Mutating a nanobody against an HI0074 family protein

The target was a nucleotidyltransferase substrate binding protein of the HI0074 family, from Sulfurivirga.

Target sequence: MTDYSKLARALIHLRAQYDNWRTLPESTPALIREAVQESVIHRFETAWDALWKGLKRYLQDEVGLAEVPNGPNPILRLANENQLLPSSIDEWLYYARLRVQTAHDYSEQKAQEALEAMARFIADAEKLFSVLTGTTPDAYSPTR

Starting nanobody, numbered sequentially along the chain: EVQLVESGGGLVQAGGSLRLSCVASGINFSLVTMAWYRQPPGNERDWVATIQRRSTRYADSVKGRFTVSRDNAKNTLYLQMNSLEPEDTATYYCWDALSQIWGQGTLVTVSS

Modelled complex:
């Protein structure tokens, strides 16, 4: 049985920090706002990495594919072929591109692009988590 | 458009059994992750059981008493509930993970 606990925690932490960033008072010092923003980006990277790997395991275990590719884009295409994605494949490939961009040298421009897409990614990621597990990240409890 | 319709709820005495049904339309039923949830009176909706292509999972509180299953030819999800206890009293909902659609619910009342 695949254990999605790491993914569940990553999604909970990402949503919490994104909500925190989104609601920071206008008076928040710039250095503090930047630190929260960087934390959101780090949590996005963690959640993305756990998510496509969880999807890979689902393709193996529940769809029953003997061999699956090792990489986010081919996993996403395979998931799309198996009708697992809650939104268009183009959206998911865009999230993959955002992940690659955040791994390159940090820039304010790249961070802002990712933050602008963050609400959409979180909603899609939580829907995909439901497809993988049948529940939400907050309610997830692994079974043995 | 996805639609889910639950049925089979009712009044049952403690220790009894009941089978709930959820008829689905607008989905590829054999390929989807579906779940049963329940909402006890005055409380939040709680997860009960999940069925996927090759596996099932259960909340600890129902494990060994409840069984989720599906009949792909009838596009119907089932929840067999045995050894019912008063704490199982709730409105039971089926749910489709991909579409995020809920059914209307069916009320189960377990009396002592």
């Amino acid at each position: 049985m695949t254990d999605y606990s790491k993914l569940a925690r990553a999604l909970i932490h990402l949503r919490a920090q994104y909500d925190n960033w989104r609601t920071l008072p206008e008076s928040t010092p710039a250095l503090i706002r930047e630190a929260v923003q960087e934390s959101v980006i780090h949590r996005f990277e963690t959640a993305w990495d756990a998510l496509w790997k969880g999807l890979k395991r689902y393709l193996q275990d529940e769809v029953g594919l003997a061999e699956v590719p090792n990489g986010p884009n081919p996993i996403l295409r395979l998931a799309n072929e198996n009708q697992l994605l809650p939104s268009s494949i183009d959206e998911w490939l865009y999230y993959a591109r955002l992940r690659v961009q955040t791994a390159h040298d940090y820039s304010e421009q790249k961070a802002q692009e990712a933050l602008e897409a963050m609400a959409r990614f979180i909603a899609d990621a939580e829907k995909l988590f439901s497809v993988l597990t049948g529940t939400t990240p907050d309610a997830y409890s692994p079974t043995r | 458009e996805v639609q889910l319709v639950e049925s089979g709820g009712g009044l049952v005495q403690a220790g009894g059994s009941l089978r709930l049904s959820c008829v689905a339309s607008g989905i590829n039923f054999s390929l989807v992750t579906m779940a049963w949830y329940r909402q006890p009176p005055g409380n939040e909706r709680d997860w009960v059981a999940t069925i996927q292509r090759r596996s099932t999972r259960y909340a600890d509180s129902v494990k060994g008493r409840f069984t989720v299953s599906r009949d792909n030819a009838k596009n119907t999800l089932y929840l067999q509930m045995n050894s019912l206890e008063p704490e199982d009293t709730a409105t039971y909902y089926c749910w489709d993970a991909l579409s995020q659609i809920w059914g209307q619910g069916t009320l189960v009342t377990v009396s002592s």

All structures were computed rather than measured, as was every judgment of whether a mutation strengthened, weakened or preserved binding.

The first step, Ala35Tyr, was predicted to be strongly deleterious. Ala35, in the nanobody's CDR1, had only grazed the target's Gly134, and with tyrosine there the nanobody could no longer be docked convincingly. A glycine lets a partner come close to the backbone, so the likely problem was a lack of room for a phenol ring. The starting sequence remained the working design.

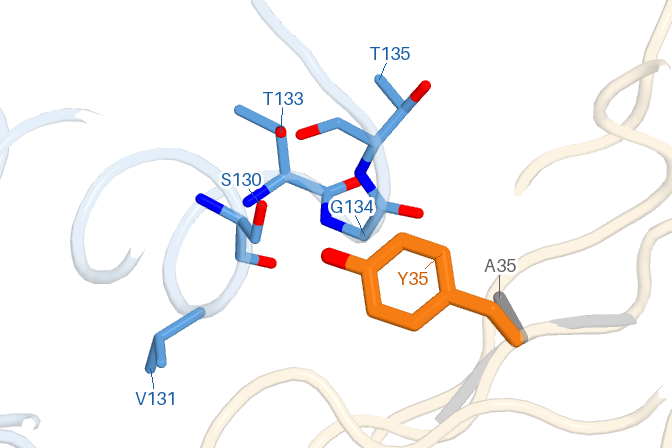
Ala35Tyr overlaid on the earlier pose near the target's Thr133, Gly134 and Thr135, with the old side chain in gray, the new one in orange and target residues in blue. In every panel, a dashed line is a polar contact in that particular model; the text goes by what most predictions agree on, which may be fewer bonds.

Thr33Asn/Arg53Phe ranked lower than the working design and was dropped. Thr33, in CDR1, had rested against the target's Val131 and hydrogen-bonded to its backbone and to Tyr58; here Asn33 kept only the packing. In CDR2, Phe53 preserved the arginine's contacts with the target's Glu62 and Val63 and also reached Tyr58 and Leu84. Framework Trp47 picked up the target's Arg144, while the nanobody's Gln52 lost its bond to the Val131 backbone. The added nonpolar contact may not have made up for the lost hydrogen bonds and the missing positive charge near Glu62, but the two mutations could not be separated.

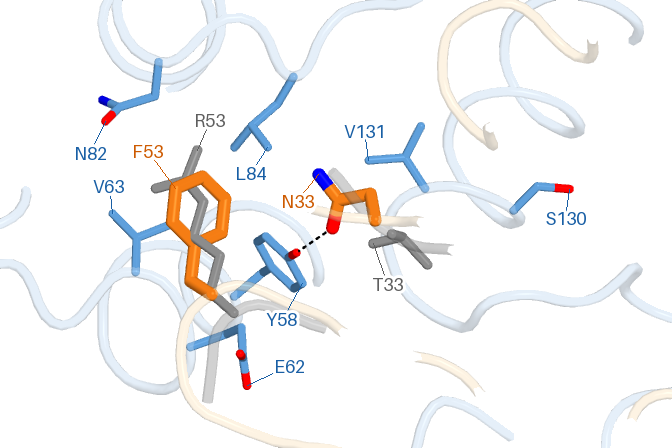
Thr33Asn/Arg53Phe with the target's Tyr58, Glu62, Val63, Leu84 and Val131.

Asn28Thr/Gln52Ile was expected to hurt badly, and the variant had no reliable placement on the target. Asn28 of CDR1 had merely brushed the target's Gln83, whereas Gln52 lay against Glu62 and hydrogen-bonded to the backbone of Val131 and Leu132. Isoleucine has no polar group to offer there, which made position 52 the more plausible, though unproven, cause.

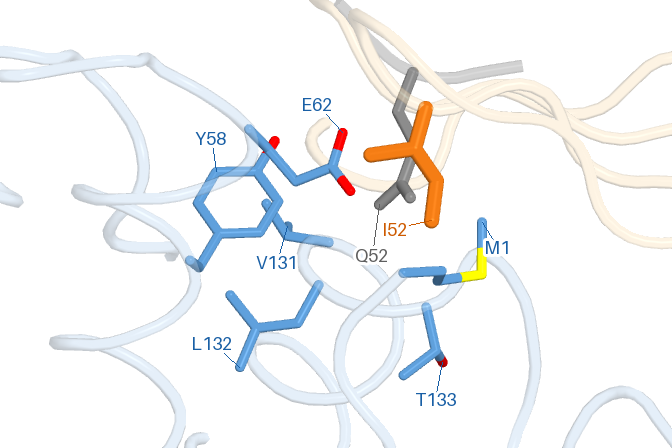
Gln52Ile with the target's Tyr58, Glu62, Val131 and Leu132.

With Leu31Ser/Thr33Trp, the nanobody was predicted to bind much more weakly. No trustworthy complex emerged, so there were no new contacts to read. Leu31, in CDR1, had been only marginally in touch with the target's Gln83, but Thr33 sat close against Tyr58 and Val131. An indole would probably struggle to fit that space and reproduce the hydrogen bonds of a small hydroxyl.

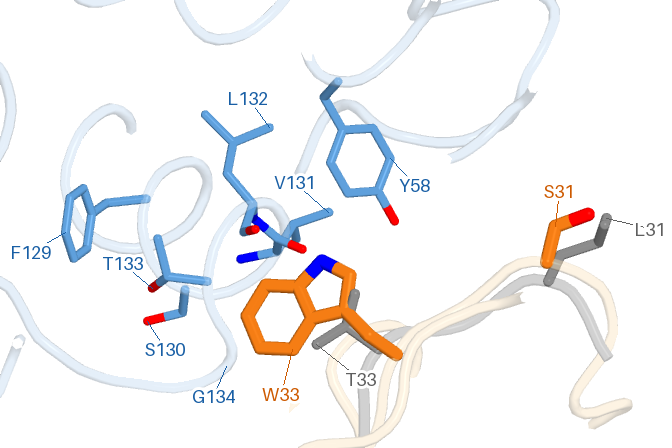
Leu31Ser/Thr33Trp overlaid on the earlier pose, with the target's Tyr58, Ser130 and Val131.

Ser55His/Ala97Ser also ranked far lower, with the binding mode left uncertain. Ser55 of CDR2 had hydrogen-bonded to the target's Glu62 through both backbone and side chain, and Ala97 of CDR3 had nestled against Ser130 and Val131. A rigid imidazole might have upset the geometry at the glutamate, or a hydroxyl might have been unwelcome beside the valine.

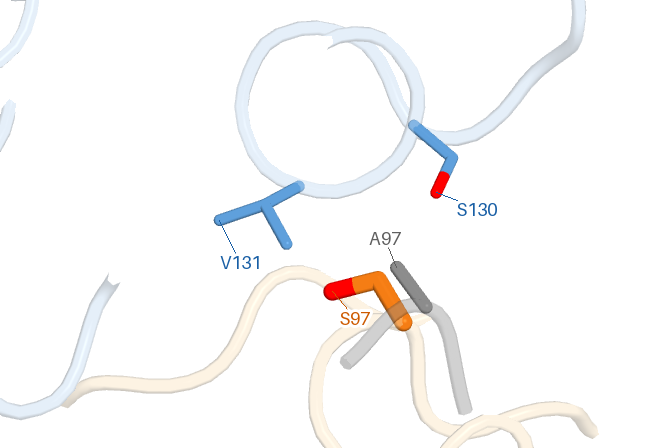
Ala97Ser beside the target's Ser130 and Val131.

The next step, Arg54Leu/Gln100Tyr, was predicted to be highly deleterious. Arg54 of CDR2 had lain along the target's Glu62 and made a backbone hydrogen bond to it, while Gln100 of CDR3 leaned on Lys127. The variant gave no dependable model of the complex. Leucine could in principle keep a backbone bond, so the loss of positive charge beside the acidic residue was one candidate explanation, and the bulk of Tyr100 another.

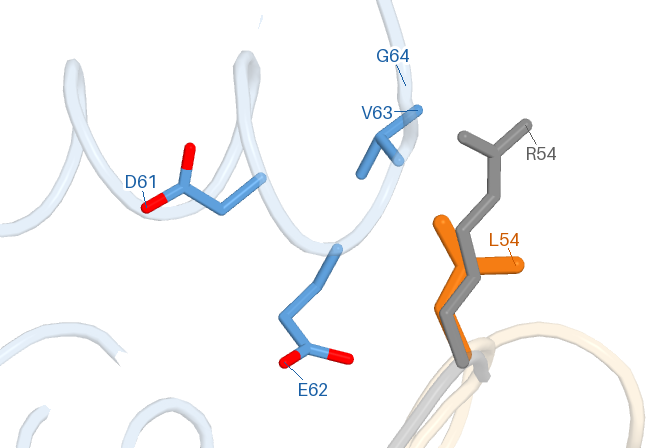
Arg54Leu with the target's Asp61, Glu62, Val63 and Gly64.

Asn28Ile/Thr33Asn was predicted to be neutral, and the working design stayed as it was. Ile28 made no lasting contact with the target. This time Asn33 reproduced the threonine's hydrogen bonds to Tyr58 and the Val131 backbone, along with its packing. Nearby, the nanobody's Trp47 met Thr135, Thr50 bonded to the Thr133 backbone and Gln52 bonded to Tyr58, while Tyr37 lost its bond to Thr135 and Ala97 drew away from Ser130. A compact amide could apparently serve at position 33, suggesting that the earlier drop with Thr33Asn/Arg53Phe owed something to the phenylalanine or to the combination.

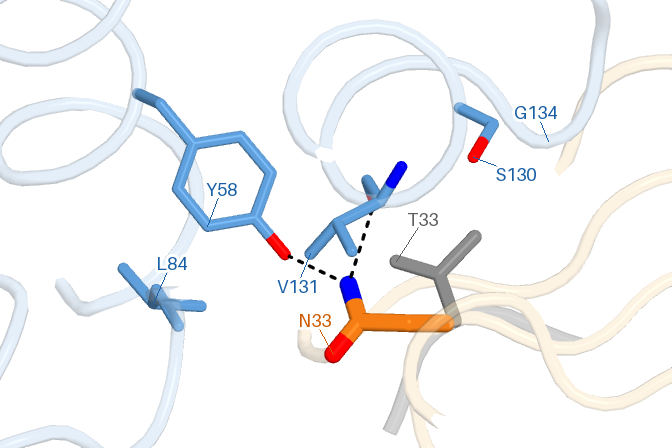
Thr33Asn with the target's Tyr58, Ser130 and Val131.

Asn28Glu/Arg57Tyr ranked much lower and could not be positioned with any certainty. Arg57, in CDR2, had hydrogen-bonded to the backbone of the target's Thr133 and touched Thr143. A long, flexible guanidinium side chain is well suited to finding backbone carbonyls, and a stiff tyrosine may have been unable to follow. Position 28 was peripheral and had accepted isoleucine, although the new negative charge could also have contributed.

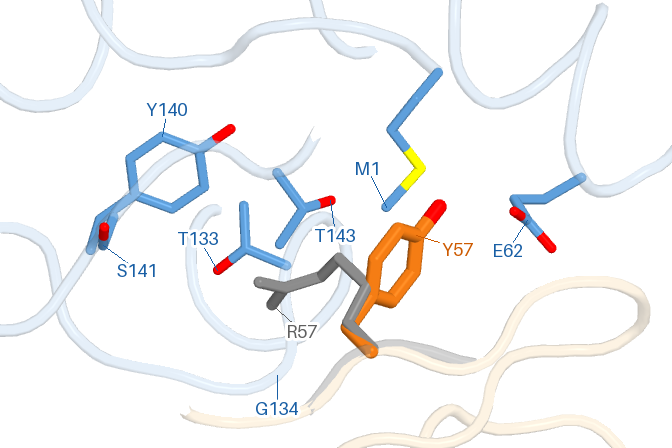
Arg57Tyr overlaid on the earlier pose, with the target's Thr133, Gly134, Tyr140 and Thr143.

Arg54Tyr/Leu98His was expected to hurt severely, and the complex was again poorly defined. Besides taking the arginine away from the target's Glu62, this step altered Leu98 of CDR3, which had covered the target's Pro86 and Val131. That nonpolar patch would seem a poor home for a polar imidazole, but either mutation could have been responsible.

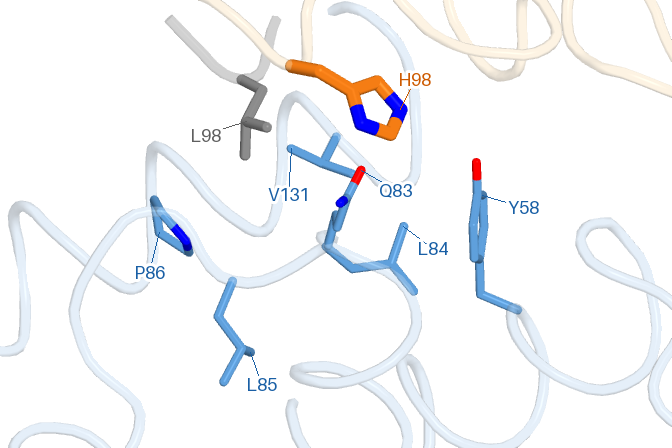
Leu98His with the target's Gln83, Leu84, Pro86 and Val131.

Much weaker binding was predicted for Arg54Phe/Ser55Gln, which yielded no credible docked structure. Both original residues had hydrogen-bonded to the target's Glu62. Leucine, tyrosine and phenylalanine at position 54 had now each accompanied a large drop, a pattern consistent with a preference for arginine on this acidic surface, although none of them was introduced alone.

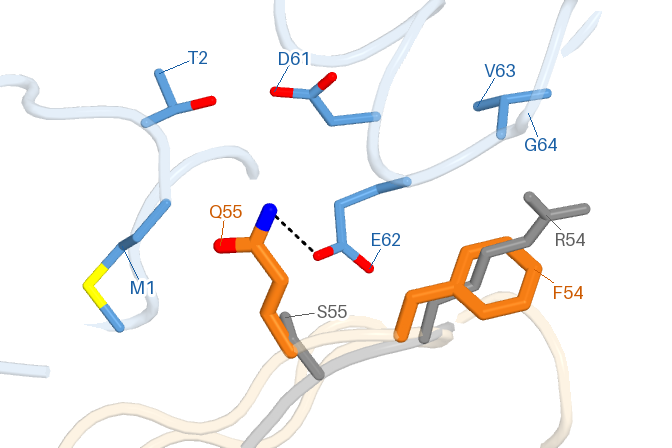
Arg54Phe/Ser55Gln with the target's Met1, Asp61, Glu62 and Val63.

Gln52Gly/Ser55Gly ranked far below the working design, and its orientation on the target was unresolved. The glycines removed the amide that had reached the backbone of the target's Val131 and Leu132, and the hydroxyl that had engaged Glu62. They may also have made CDR2 more flexible and therefore costlier to order against the target.

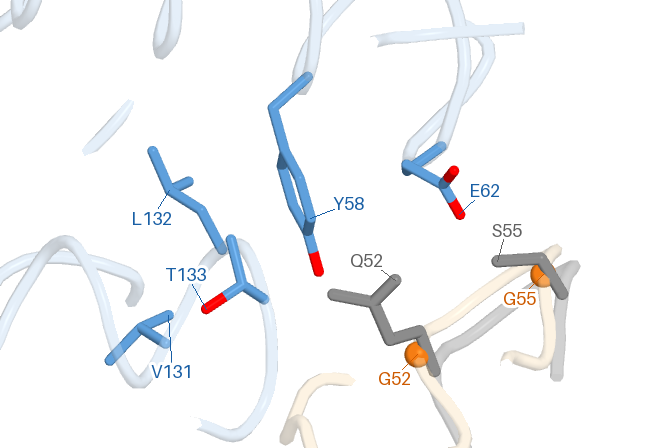
Gln52Gly/Ser55Gly with the target's Tyr58, Glu62, Val131 and Leu132.

Leu31Thr/Thr50Ser was predicted to be beneficial and became the working design. Thr31 had no persistent contact with the target. In CDR2, Ser50 kept the threonine's packing against the target's Gly134 and added a hydrogen bond to the Thr133 backbone. The nanobody's Gln52 shifted its bonding from the backbone of Val131 and Leu132 to that of Thr133, Trp47 settled against Thr135, and Arg57 reached the Thr2 backbone, while Tyr37 gave up its bond to Thr135. Removing a methyl group may have eased the approach to this helix end. However, Thr50 had made the same bond in the Asn28Ile/Thr33Asn variant without an overall gain, and a contribution from Thr31 could not be excluded.

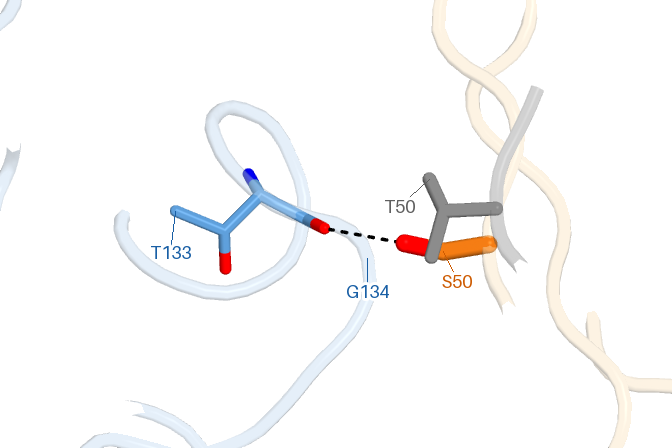
Thr50Ser beside the target's Thr133 and Gly134.

Gln52Thr, made on that new background, was predicted to bind more tightly and was carried forward. The glutamine had by then been lying against the target's Tyr58, Glu62 and Thr133, with a hydrogen bond to the Thr133 backbone. Threonine kept the packing against Tyr58 and Thr133 and hydrogen-bonded to Glu62 instead. The nanobody's Arg57 lost its packing with Thr133 and a bond to Tyr140, yet the design still ranked higher. As a lone mutation, this one could take the credit. Threonine probably suited the site by combining a compact body with a hydroxyl for the carboxylate, a polar group that both isoleucine and glycine had lacked.

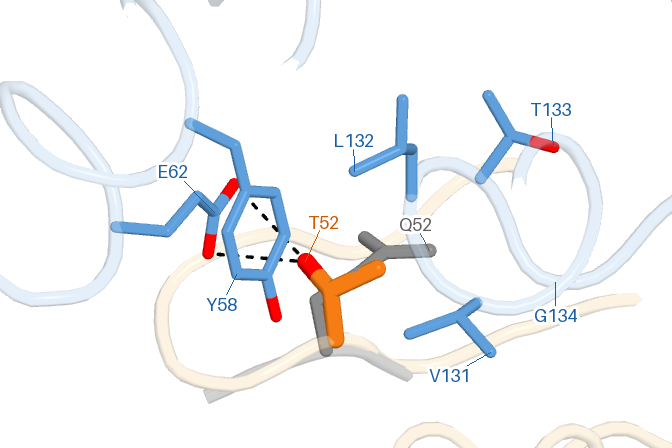
Gln52Thr with the target's Tyr58, Glu62 and Thr133.

Ser50Gly/Ser55Gln was expected to make little difference and was not kept. Gly50 lost the serine's bond to the target's Thr133 backbone and only skimmed Gly134, while Gln55 retained a hydrogen bond to Glu62 and lay against Met1. The neighbors seemed to compensate: Trp47 bonded to the Gly134 backbone and Arg57 moved from Met1 and Tyr4 back to Thr133, although the nanobody's Trp95 lost touch with Gly134. That glutamine was tolerated here pointed further toward Phe54 as the trouble in Arg54Phe/Ser55Gln, with the caveat that the background had changed.

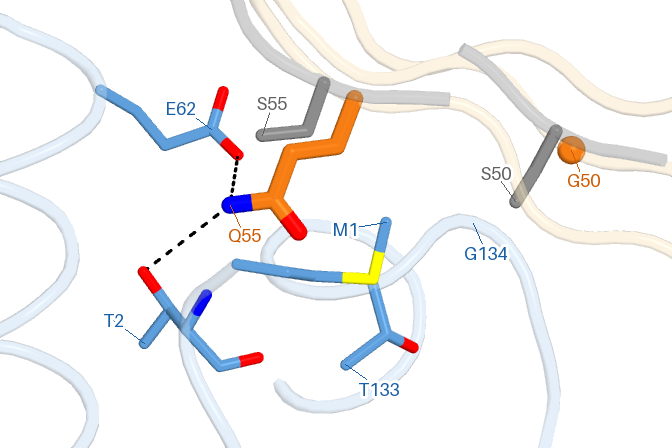
Ser50Gly/Ser55Gln with the target's Met1, Glu62, Thr133 and Gly134.

Trp95His/Ser99Asn, both in CDR3, was expected to help and became the working design. Trp95 had rested on the target's Ser130 and Gly134, whereas His95 made only glancing contact with Ser130. Neither serine nor asparagine at position 99 engaged the target consistently. The nanobody's Leu98 gained contact with Leu84, and Gln100 lost a hydrogen bond to Ser130. These contacts did not really explain the improvement, and it could not be assigned to either mutation.

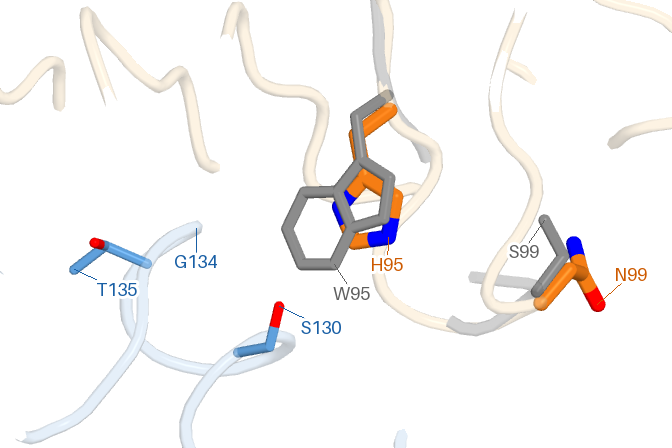
Trp95His/Ser99Asn with the target's Ser130, Gly134 and Thr135.

That design was the best overall. It carried Leu31Thr/Thr50Ser/Gln52Thr/Trp95His/Ser99Asn, ranked far higher than the starting nanobody and had a confidently predicted interface.

Its sequence was: EVQLVESGGGLVQAGGSLRLSCVASGINFSTVTMAWYRQPPGNERDWVASITRRSTRYADSVKGRFTVSRDNAKNTLYLQMNSLEPEDTATYYCHDALNQIWGQGTLVTVSS

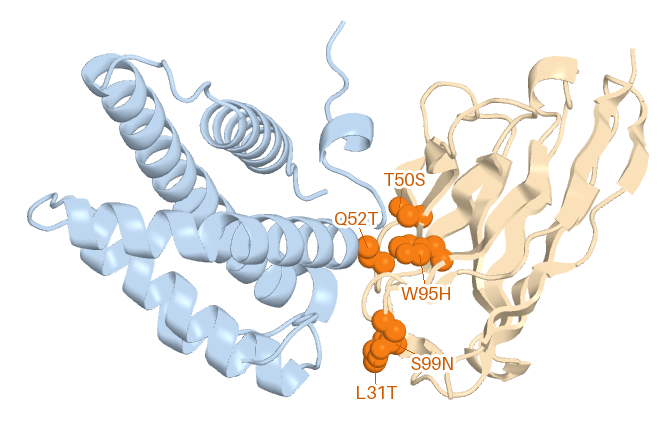
The final complex, with the target in pale blue, the nanobody in pale orange and the side chains that differ from the start as orange spheres.

Taken together, the predictions favored a binder that surrounds the target's Glu62 with hydrogen bonds from CDR2: threonine at 52, serine or glutamine at 55, and the backbones of positions 53 and 54, where arginine was preferred. Along the target's Val131 to Gly134, they favored small side chains able to meet the backbone, with threonine or asparagine at 33, serine at 50 and room left by alanine at 35. Framework Tyr37 and Trp47 covered the target's Gly134, Thr135 and Ala139, and the flexible Arg57 reached Met1, Thr2 and Tyr140. In CDR3, nonpolar Ala97 and Leu98 lay over Val131 and Gln100 met Lys127, while position 95 did not need tryptophan.

The predictions disfavored variants with large rings at 33, 35 or 57, hydrophobic replacements for Arg53 or Arg54, no polar group at 52, histidine at 55, or polar residues at 97 and 98. Apart from Ala35Tyr, those warnings rested on paired mutations and were correspondingly less certain. Overall, the modelled interface favored compact, well-placed polar groups over added bulk.